# Side-chain substitutions in a minibinder against an SseB C-terminal domain protein

The target is an SseB protein C-terminal domain-containing protein from Pseudomonadaceae.

Target sequence: MSSTIHSTHYADSPDLALAALRHPTLEQALSSACAQLAVREAYLAALRDPAIGPQPRLLLAISGADVRGQRRLAALVAELLPDEVELDLIELADDNLSRAVRERCQAFYCA

Starting minibinder sequence: LYRILRGSFFALEIINGIPVFRISKDPELLKEIGVESFEIDEDGNVVVYAPNGTVIYLRVLPDASEEDVRRFLESL

In silico complex, binder last:
Amino acid sequence: MSSTIHSTHYADSPDLALAALRHPTLEQALSSACAQLAVREAYLAALRDPAIGPQPRLLLAISGADVRGQRRLAALVAELLPDEVELDLIELADDNLSRAVRERCQAFYCA
Amino acid sequence: LYRILRGSFFALEIINGIPVFRISKDPELLKEIGVESFEIDEDGNVVVYAPNGTVIYLRVLPDASEEDVRRFLESL
């Protein structure tokens, strides 16, 4: 056990609001990084979850990359993001948030 | 105030069992999470370990020394 889990939730909240997000310039830059890191799918979304906080958050959801690849993608995203913009990067899995992303959003990158 | 940082940092958190890389520039997040210790990894990244188990990856200016980093983290 390497980490203490805190009480933030991404899924199963009745107040969860997930919206597709299109940002062509950001998507273009991220697509280049995704190709370099063997990412299979990438989605960009806006997520409002009151359990996390009152503000909407950007969500980058990907498949195909391991934790090391995810870390490298996070570092590249950190270089690209404007100063005032925060973003969460996750790997798509078999949870409710991942299913919602695939159902409500269109991948901006497919390998 | 944050002269040694080179842009955004990112933190690895486990949220409801899911690893999340949270990318932020907000120095108040660093204050909220806290600092237990730090090290320089093999790639030159400053890796900060928080009391709650969060791992934060800071990007620092190339000329920042380990003492500069320590001083910055102690100032939070």

None of these binders has been made or assayed; all structures and effects on binding are computed predictions.

## 1. Binder position 21

Substituting Phe21 to Tyr is predicted to boost binding. Both rings, on the binder's second strand, rest against target Gln70, Arg71, Ala74 and Leu89, and the backbone hydrogen bond to Leu89 persists. The added hydroxyl has no partner in this model, so local contacts do not explain the gain, although binder Lys25 now bonds to the backbone of target Leu81. Tyr21 is carried forward.

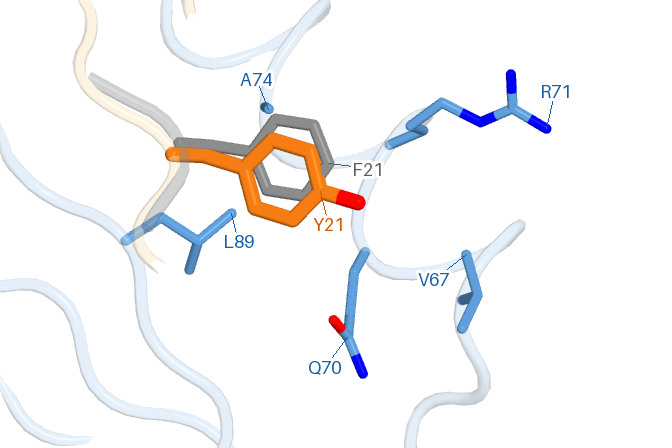
Phe21 to Tyr beside target Gln70, Arg71, Ala74 and Leu89, with the old side chain gray, the new one orange and target residues blue. Only one of the repeated predictions is pictured each time, with dashes for its possible hydrogen bonds; the text follows the consensus of the predictions, so the two can differ.

## 2. Binder position 8

With Ser8 to Gly, predicted affinity rises. The loop serine lies against target Ala78 and hydrogen bonds to its backbone, whereas glycine only grazes it. Elsewhere, binder Tyr21 gains a hydrogen bond to target Arg71, and binder Arg22 loses its salt bridge to target Asp88. A more flexible loop may let the binder settle differently. Gly8 is kept.

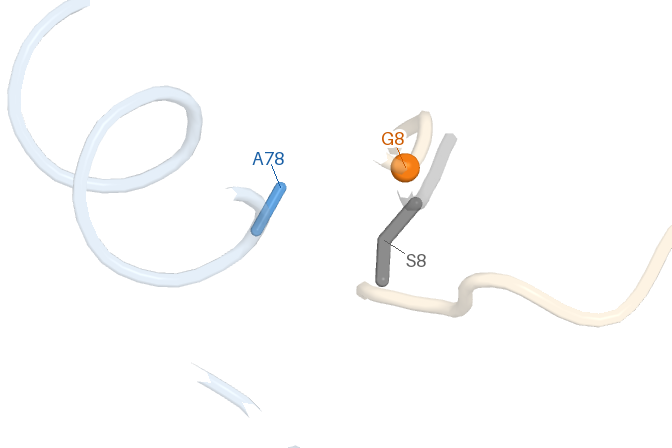
Ser8 to Gly next to target Ala78.

## 3. Binder position 21

Reverting Tyr21 to Phe is predicted to diminish binding. The backbone bond to target Leu89 survives, but the hydrogen bond to target Arg71 and the contact with Ala74 disappear. Together with the first design, this suggests that a ring with a polar tip suits this partly polar site. Tyr21 stays.

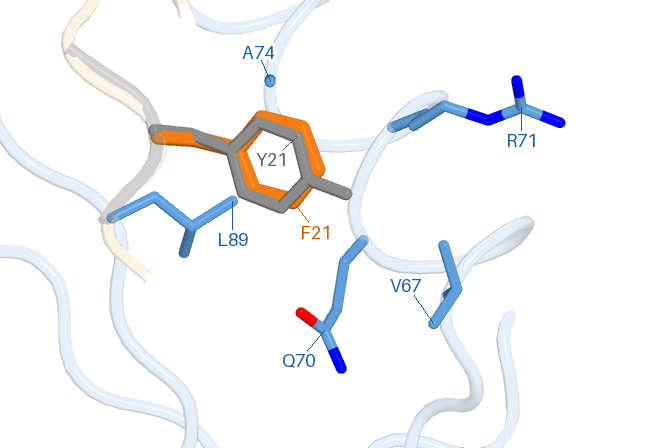
Tyr21 to Phe among target Gln70, Arg71, Ala74 and Leu89.

## 4. Binder position 22

The Arg22 to Gly design is predicted to bind far worse. In the best design so far, this arginine forms a salt bridge with target Glu86 despite lying near the positive target Arg57. With glycine, the binder cannot be placed reliably, so no new contacts can be described. Losing the charge pair and loosening the strand that pairs with the target are both plausible causes. Arg22 is retained.

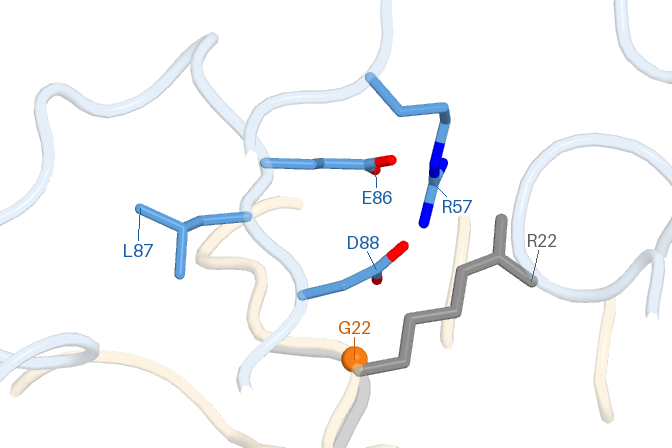
Arg22 to Gly near target Arg57, Glu86 and Asp88.

## 5. Binder position 18

Predicted affinity falls with Ile18 to Val. Isoleucine rests against target Asp95, while the shorter valine only brushes Asp95 and Ser7. The bond from binder Tyr21 to target Arg71 is also lost. Reach probably matters at this strand position, and valine is rejected.

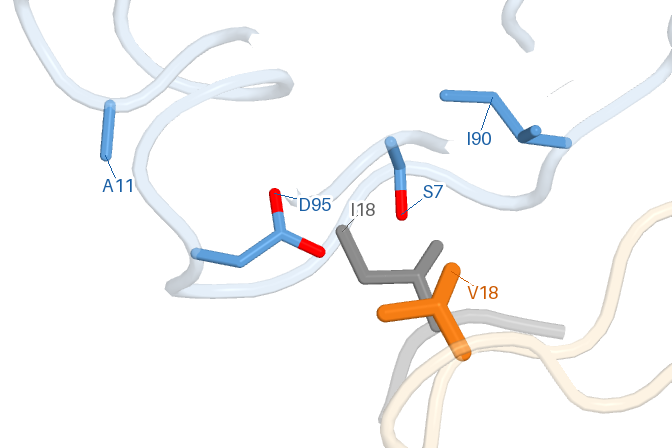
Ile18 to Val near target Ser7, Ile90 and Asp95.

## 6. Binder positions 10 and 59

Together, Phe10 to Leu and Arg59 to Gly are predicted to diminish binding. On the first strand, leucine keeps target Arg71 and Ala74 but loses Ala75. On the fifth, glycine gives up arginine's contact with target Ala75 and its salt bridge to Glu79. Binder Tyr57 also loses a hydrogen bond to target Arg71. Thinner coverage of the target helix may be responsible, and neither substitution is adopted.

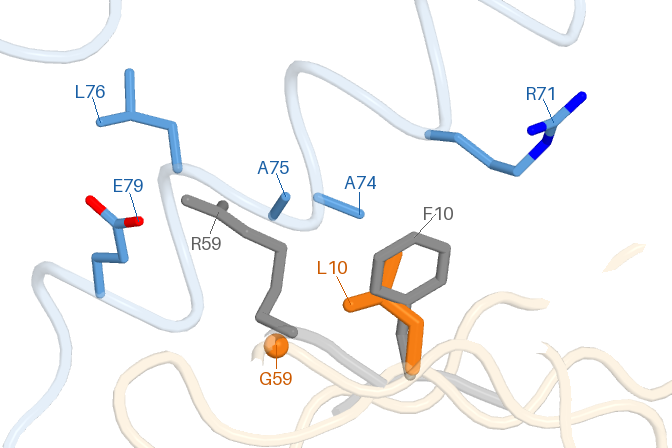
Phe10 to Leu and Arg59 to Gly along target Arg71, Ala74, Ala75 and Glu79.

## 7. Binder positions 16 and 57

A design combining Asn16 to Arg and Tyr57 to Phe is predicted to bind better. Loop residue 16 exchanges contact with target Thr8 for a salt bridge to Asp49, and binder Ile15 shifts from target Tyr10 to Ile52. Phe57 still leans on target Arg71, without tyrosine's hydrogen bond. The new charge pair could offset that loss, but the two effects are not separated. Both substitutions are carried forward.

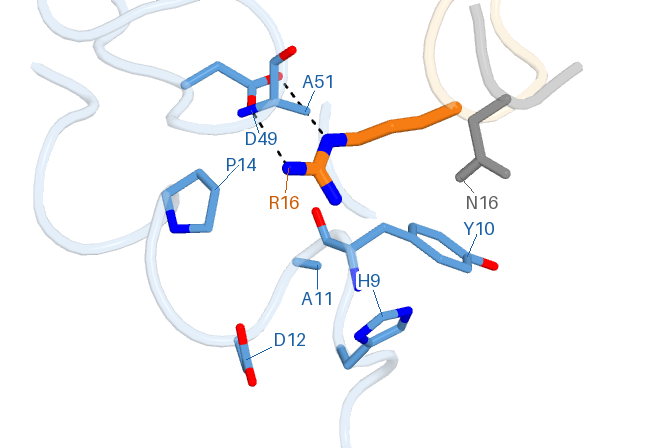
Asn16 to Arg near target Tyr10, Asp12, Asp49 and Ala51.

## 8. Binder position 10

Phe10 to Val leaves predicted affinity about the same. Phenylalanine spans target Arg71, Ala74 and Ala75, whereas valine reaches only Ala74. Binder Tyr21 picks up target Gln70 and Ala74, perhaps compensating, although binder Asp43 loses its salt bridge to target Arg68. A ring therefore seems dispensable here, but with no gain, Phe10 remains.

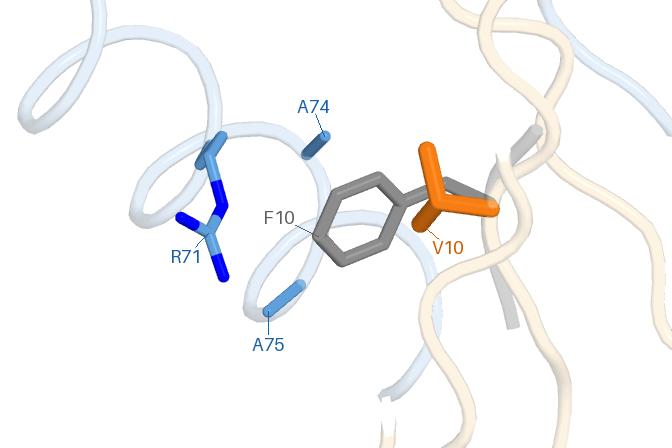
Phe10 to Val facing target Arg71, Ala74 and Ala75.

## 9. Binder positions 18 and 33

Introducing Ile18 to Arg with Ile33 to Tyr is predicted to boost binding. Arginine preserves the packing isoleucine now has against target Ile90 and Leu97, and turns simple contact with Asp95 into a salt bridge. Its long aliphatic stem and charged tip suit this mixed patch. Helix residue 33 has no lasting target contact in either form, so arginine is the likelier contributor, though it is not tested alone. Both are kept.

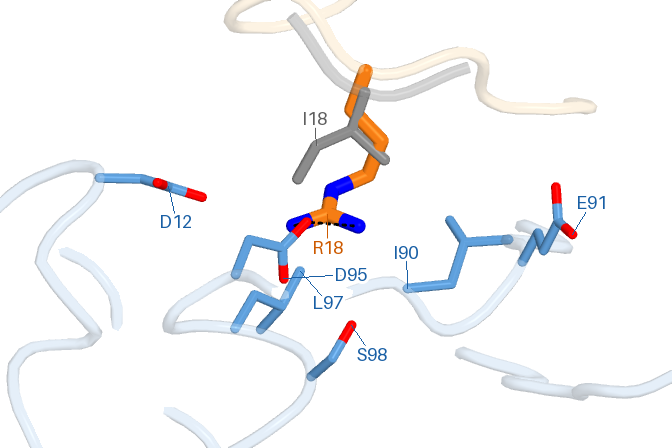
Ile18 to Arg beside target Ile90, Asp95 and Leu97.

## 10. Binder positions 16 and 57

When Arg16 to Lys accompanies Phe57 to His, predicted affinity falls. Lysine maintains the salt bridge to target Asp49, but histidine loses hold of target Arg71. Binder Tyr21 also switches its hydrogen bond from target Arg71 to Gln70. A looser grip on Arg71 is one possible explanation, and the best design so far stands.

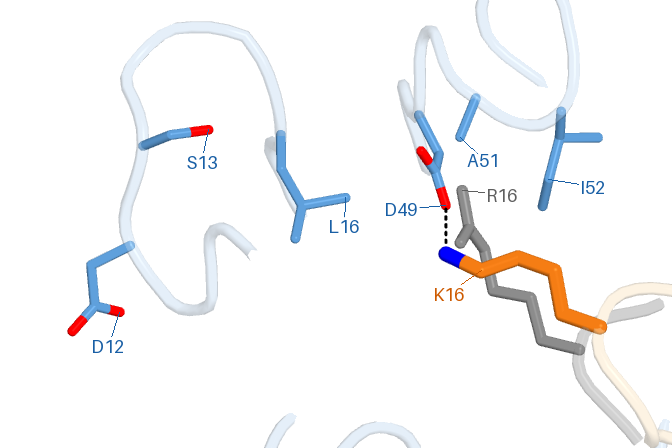
Arg16 to Lys near target Asp49, Ala51 and Ile52.

## 11. Binder positions 38 and 59

Phe38 to Trp with Arg59 to Pro gives a design that is predicted to bind better. Neither ring at position 38, on the third strand, steadily touches the target. Arg59 by now contacts only target Ala75, and proline does the same. The contacts do not account for the improvement, which might arise within the binder's fold. Both substitutions are retained.

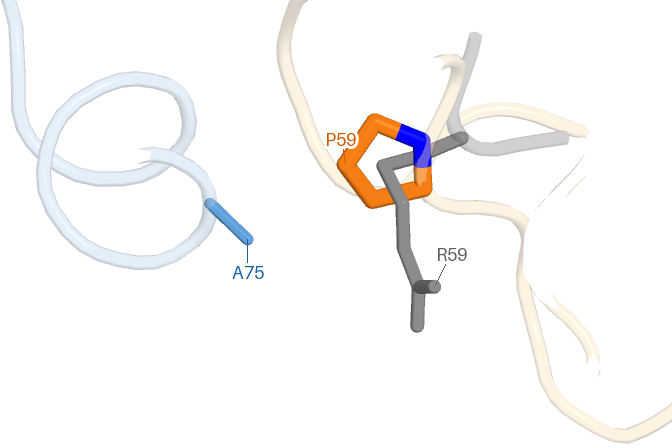
Arg59 to Pro against target Ala75.

## 12. Binder positions 10 and 29

The pair Phe10 to Leu and Leu29 to Val is predicted to diminish binding. Leucine reaches target Arg71, Ala74 and Ala75, as phenylalanine does, and helix residue 29 only skims target Glu86 before and after. The substituted sites thus reveal little, although binder Tyr21 again loses its bond to target Arg71. The pair is discarded.

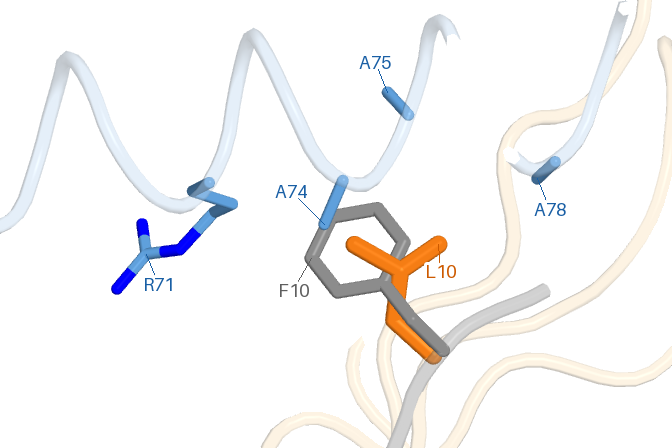
Phe10 to Leu over target Arg71, Ala74 and Ala75.

## 13. Binder positions 2, 25, 29 and 32

With Tyr2 to His, Lys25 to His, Leu29 to Lys and Glu32 to Lys, predicted affinity rises. Lys29 forms a salt bridge with target Glu86, which leucine hardly reaches, though it also approaches the like-charged target Arg57. Loop residue His25 gives up lysine's salt bridge to target Asp83 but still lies against it. Its hydrogen bonds go to the target backbone at Ala78 and Leu81, rather than Glu79 and Leu81. Positions 2 and 32 stay clear of the interface.

Added positive charge may complement this acidic region, but no single substitution can be credited. All four are carried forward.

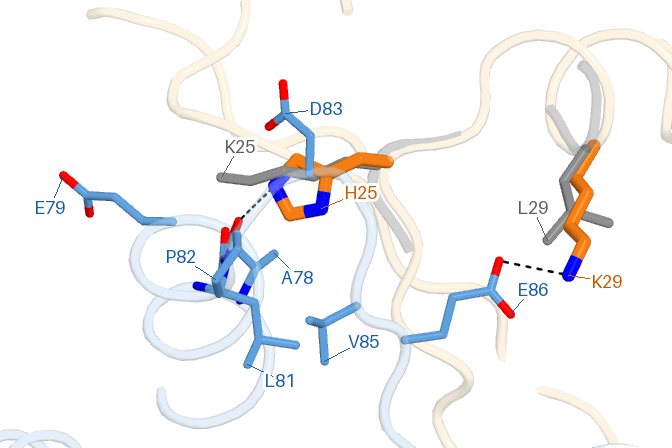
Lys25 to His and Leu29 to Lys near target Ala78, Leu81, Asp83 and Glu86.

## 14. Binder positions 18 and 21

The design carrying Arg18 to Gln and Tyr21 to Phe is predicted to bind worse. Glutamine bonds to the backbone of target Glu91 but abandons Ile90, Leu97 and the Asp95 salt bridge. Phenylalanine adds contact with target Gln70 and Ala74 but cannot hydrogen bond to Arg71 through its ring. Both losses agree with earlier designs, and Arg18 and Tyr21 stay.

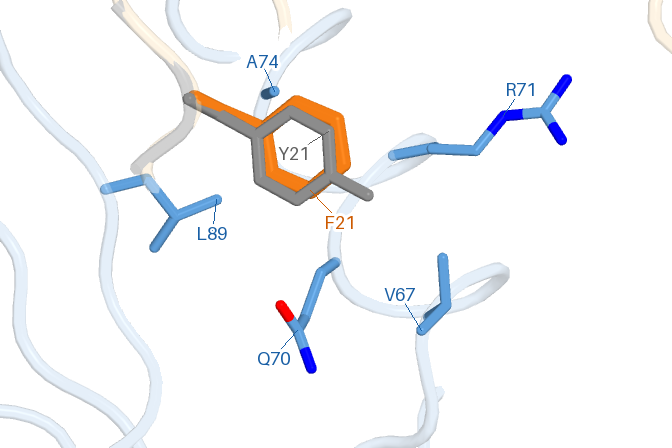
Tyr21 to Phe beside target Gln70, Arg71, Ala74 and Leu89.

## 15. Binder positions 6 and 10

Predicted affinity falls on combining Arg6 to Pro with Phe10 to Arg. Proline removes a marginal loop contact with target Glu79, while Arg10 shifts from target Arg71 toward Ala78, keeping Ala74 and Ala75. Binder Gly8 loses a backbone hydrogen bond to target Ala78, and binder Tyr21 loses its bond to Arg71. A stiffened loop or a charge over the alanines could be the cause. Neither substitution is kept.

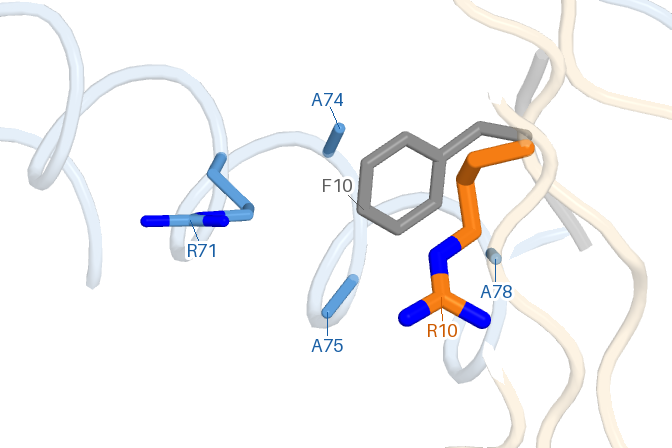
Phe10 to Arg along target Arg71, Ala74, Ala75 and Ala78.

## 16. Binder positions 10 and 29

Phe10 to Tyr together with Lys29 to Glu is predicted to diminish binding sharply. Tyrosine preserves the ring's packing and adds a hydrogen bond to the backbone of target Arg71. Glutamate replaces the salt bridge to target Glu86 with neighboring negative charges, and the bridge from binder Asp43 to target Arg68 also breaks. Repulsion is the more evident explanation, although tyrosine's share is unknown. Both are rejected.

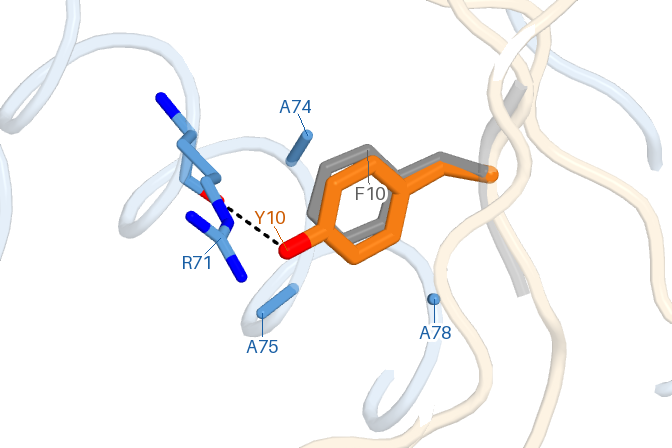
Phe10 to Tyr against target Arg71, Ala74 and Ala75.

Design 13 is the best overall and is predicted to bind far better than the starting minibinder, with a confidently modelled interface.

Final sequence: LHRILRGGFFALEIIRGRPVYRISHDPEKLKKYGVESWEIDEDGNVVVYAPNGTVIFLPVLPDASEEDVRRFLESL

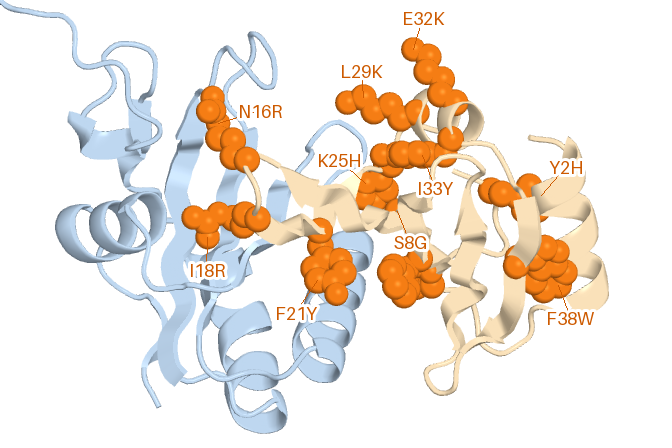
The final complex, with the target pale blue, the binder pale orange and side chains that differ from the start as orange spheres.

The predictions favor a binder whose second strand pairs with the target backbone, through Tyr21 to target Leu89 and Ile23 to target Leu87. Position 21 prefers tyrosine, whose hydroxyl can reach target Arg71. Binder Ile23, never varied, covers target Ala74, Val77 and Ala78, while binder Phe10, Phe57 and Pro59 supply nonpolar contact along the same helix; valine is also tolerated at 10. Glycine is favored at binder position 8, and His25 bonds to the target backbone nearby.

Around this core, the models favor long, positive side chains facing target acids: Arg16 at Asp49, Arg18 at Asp95, Arg22 at Asp88 or Glu86, and Lys29 at Glu86. They argue against glycine at binder position 22, valine at 18 and loss of the hydroxyl at 21. Less certainly, because these substitutions come only in combination, they also disfavor an acid at 29, glutamine at 18, histidine at 57 and leucine or arginine at 10.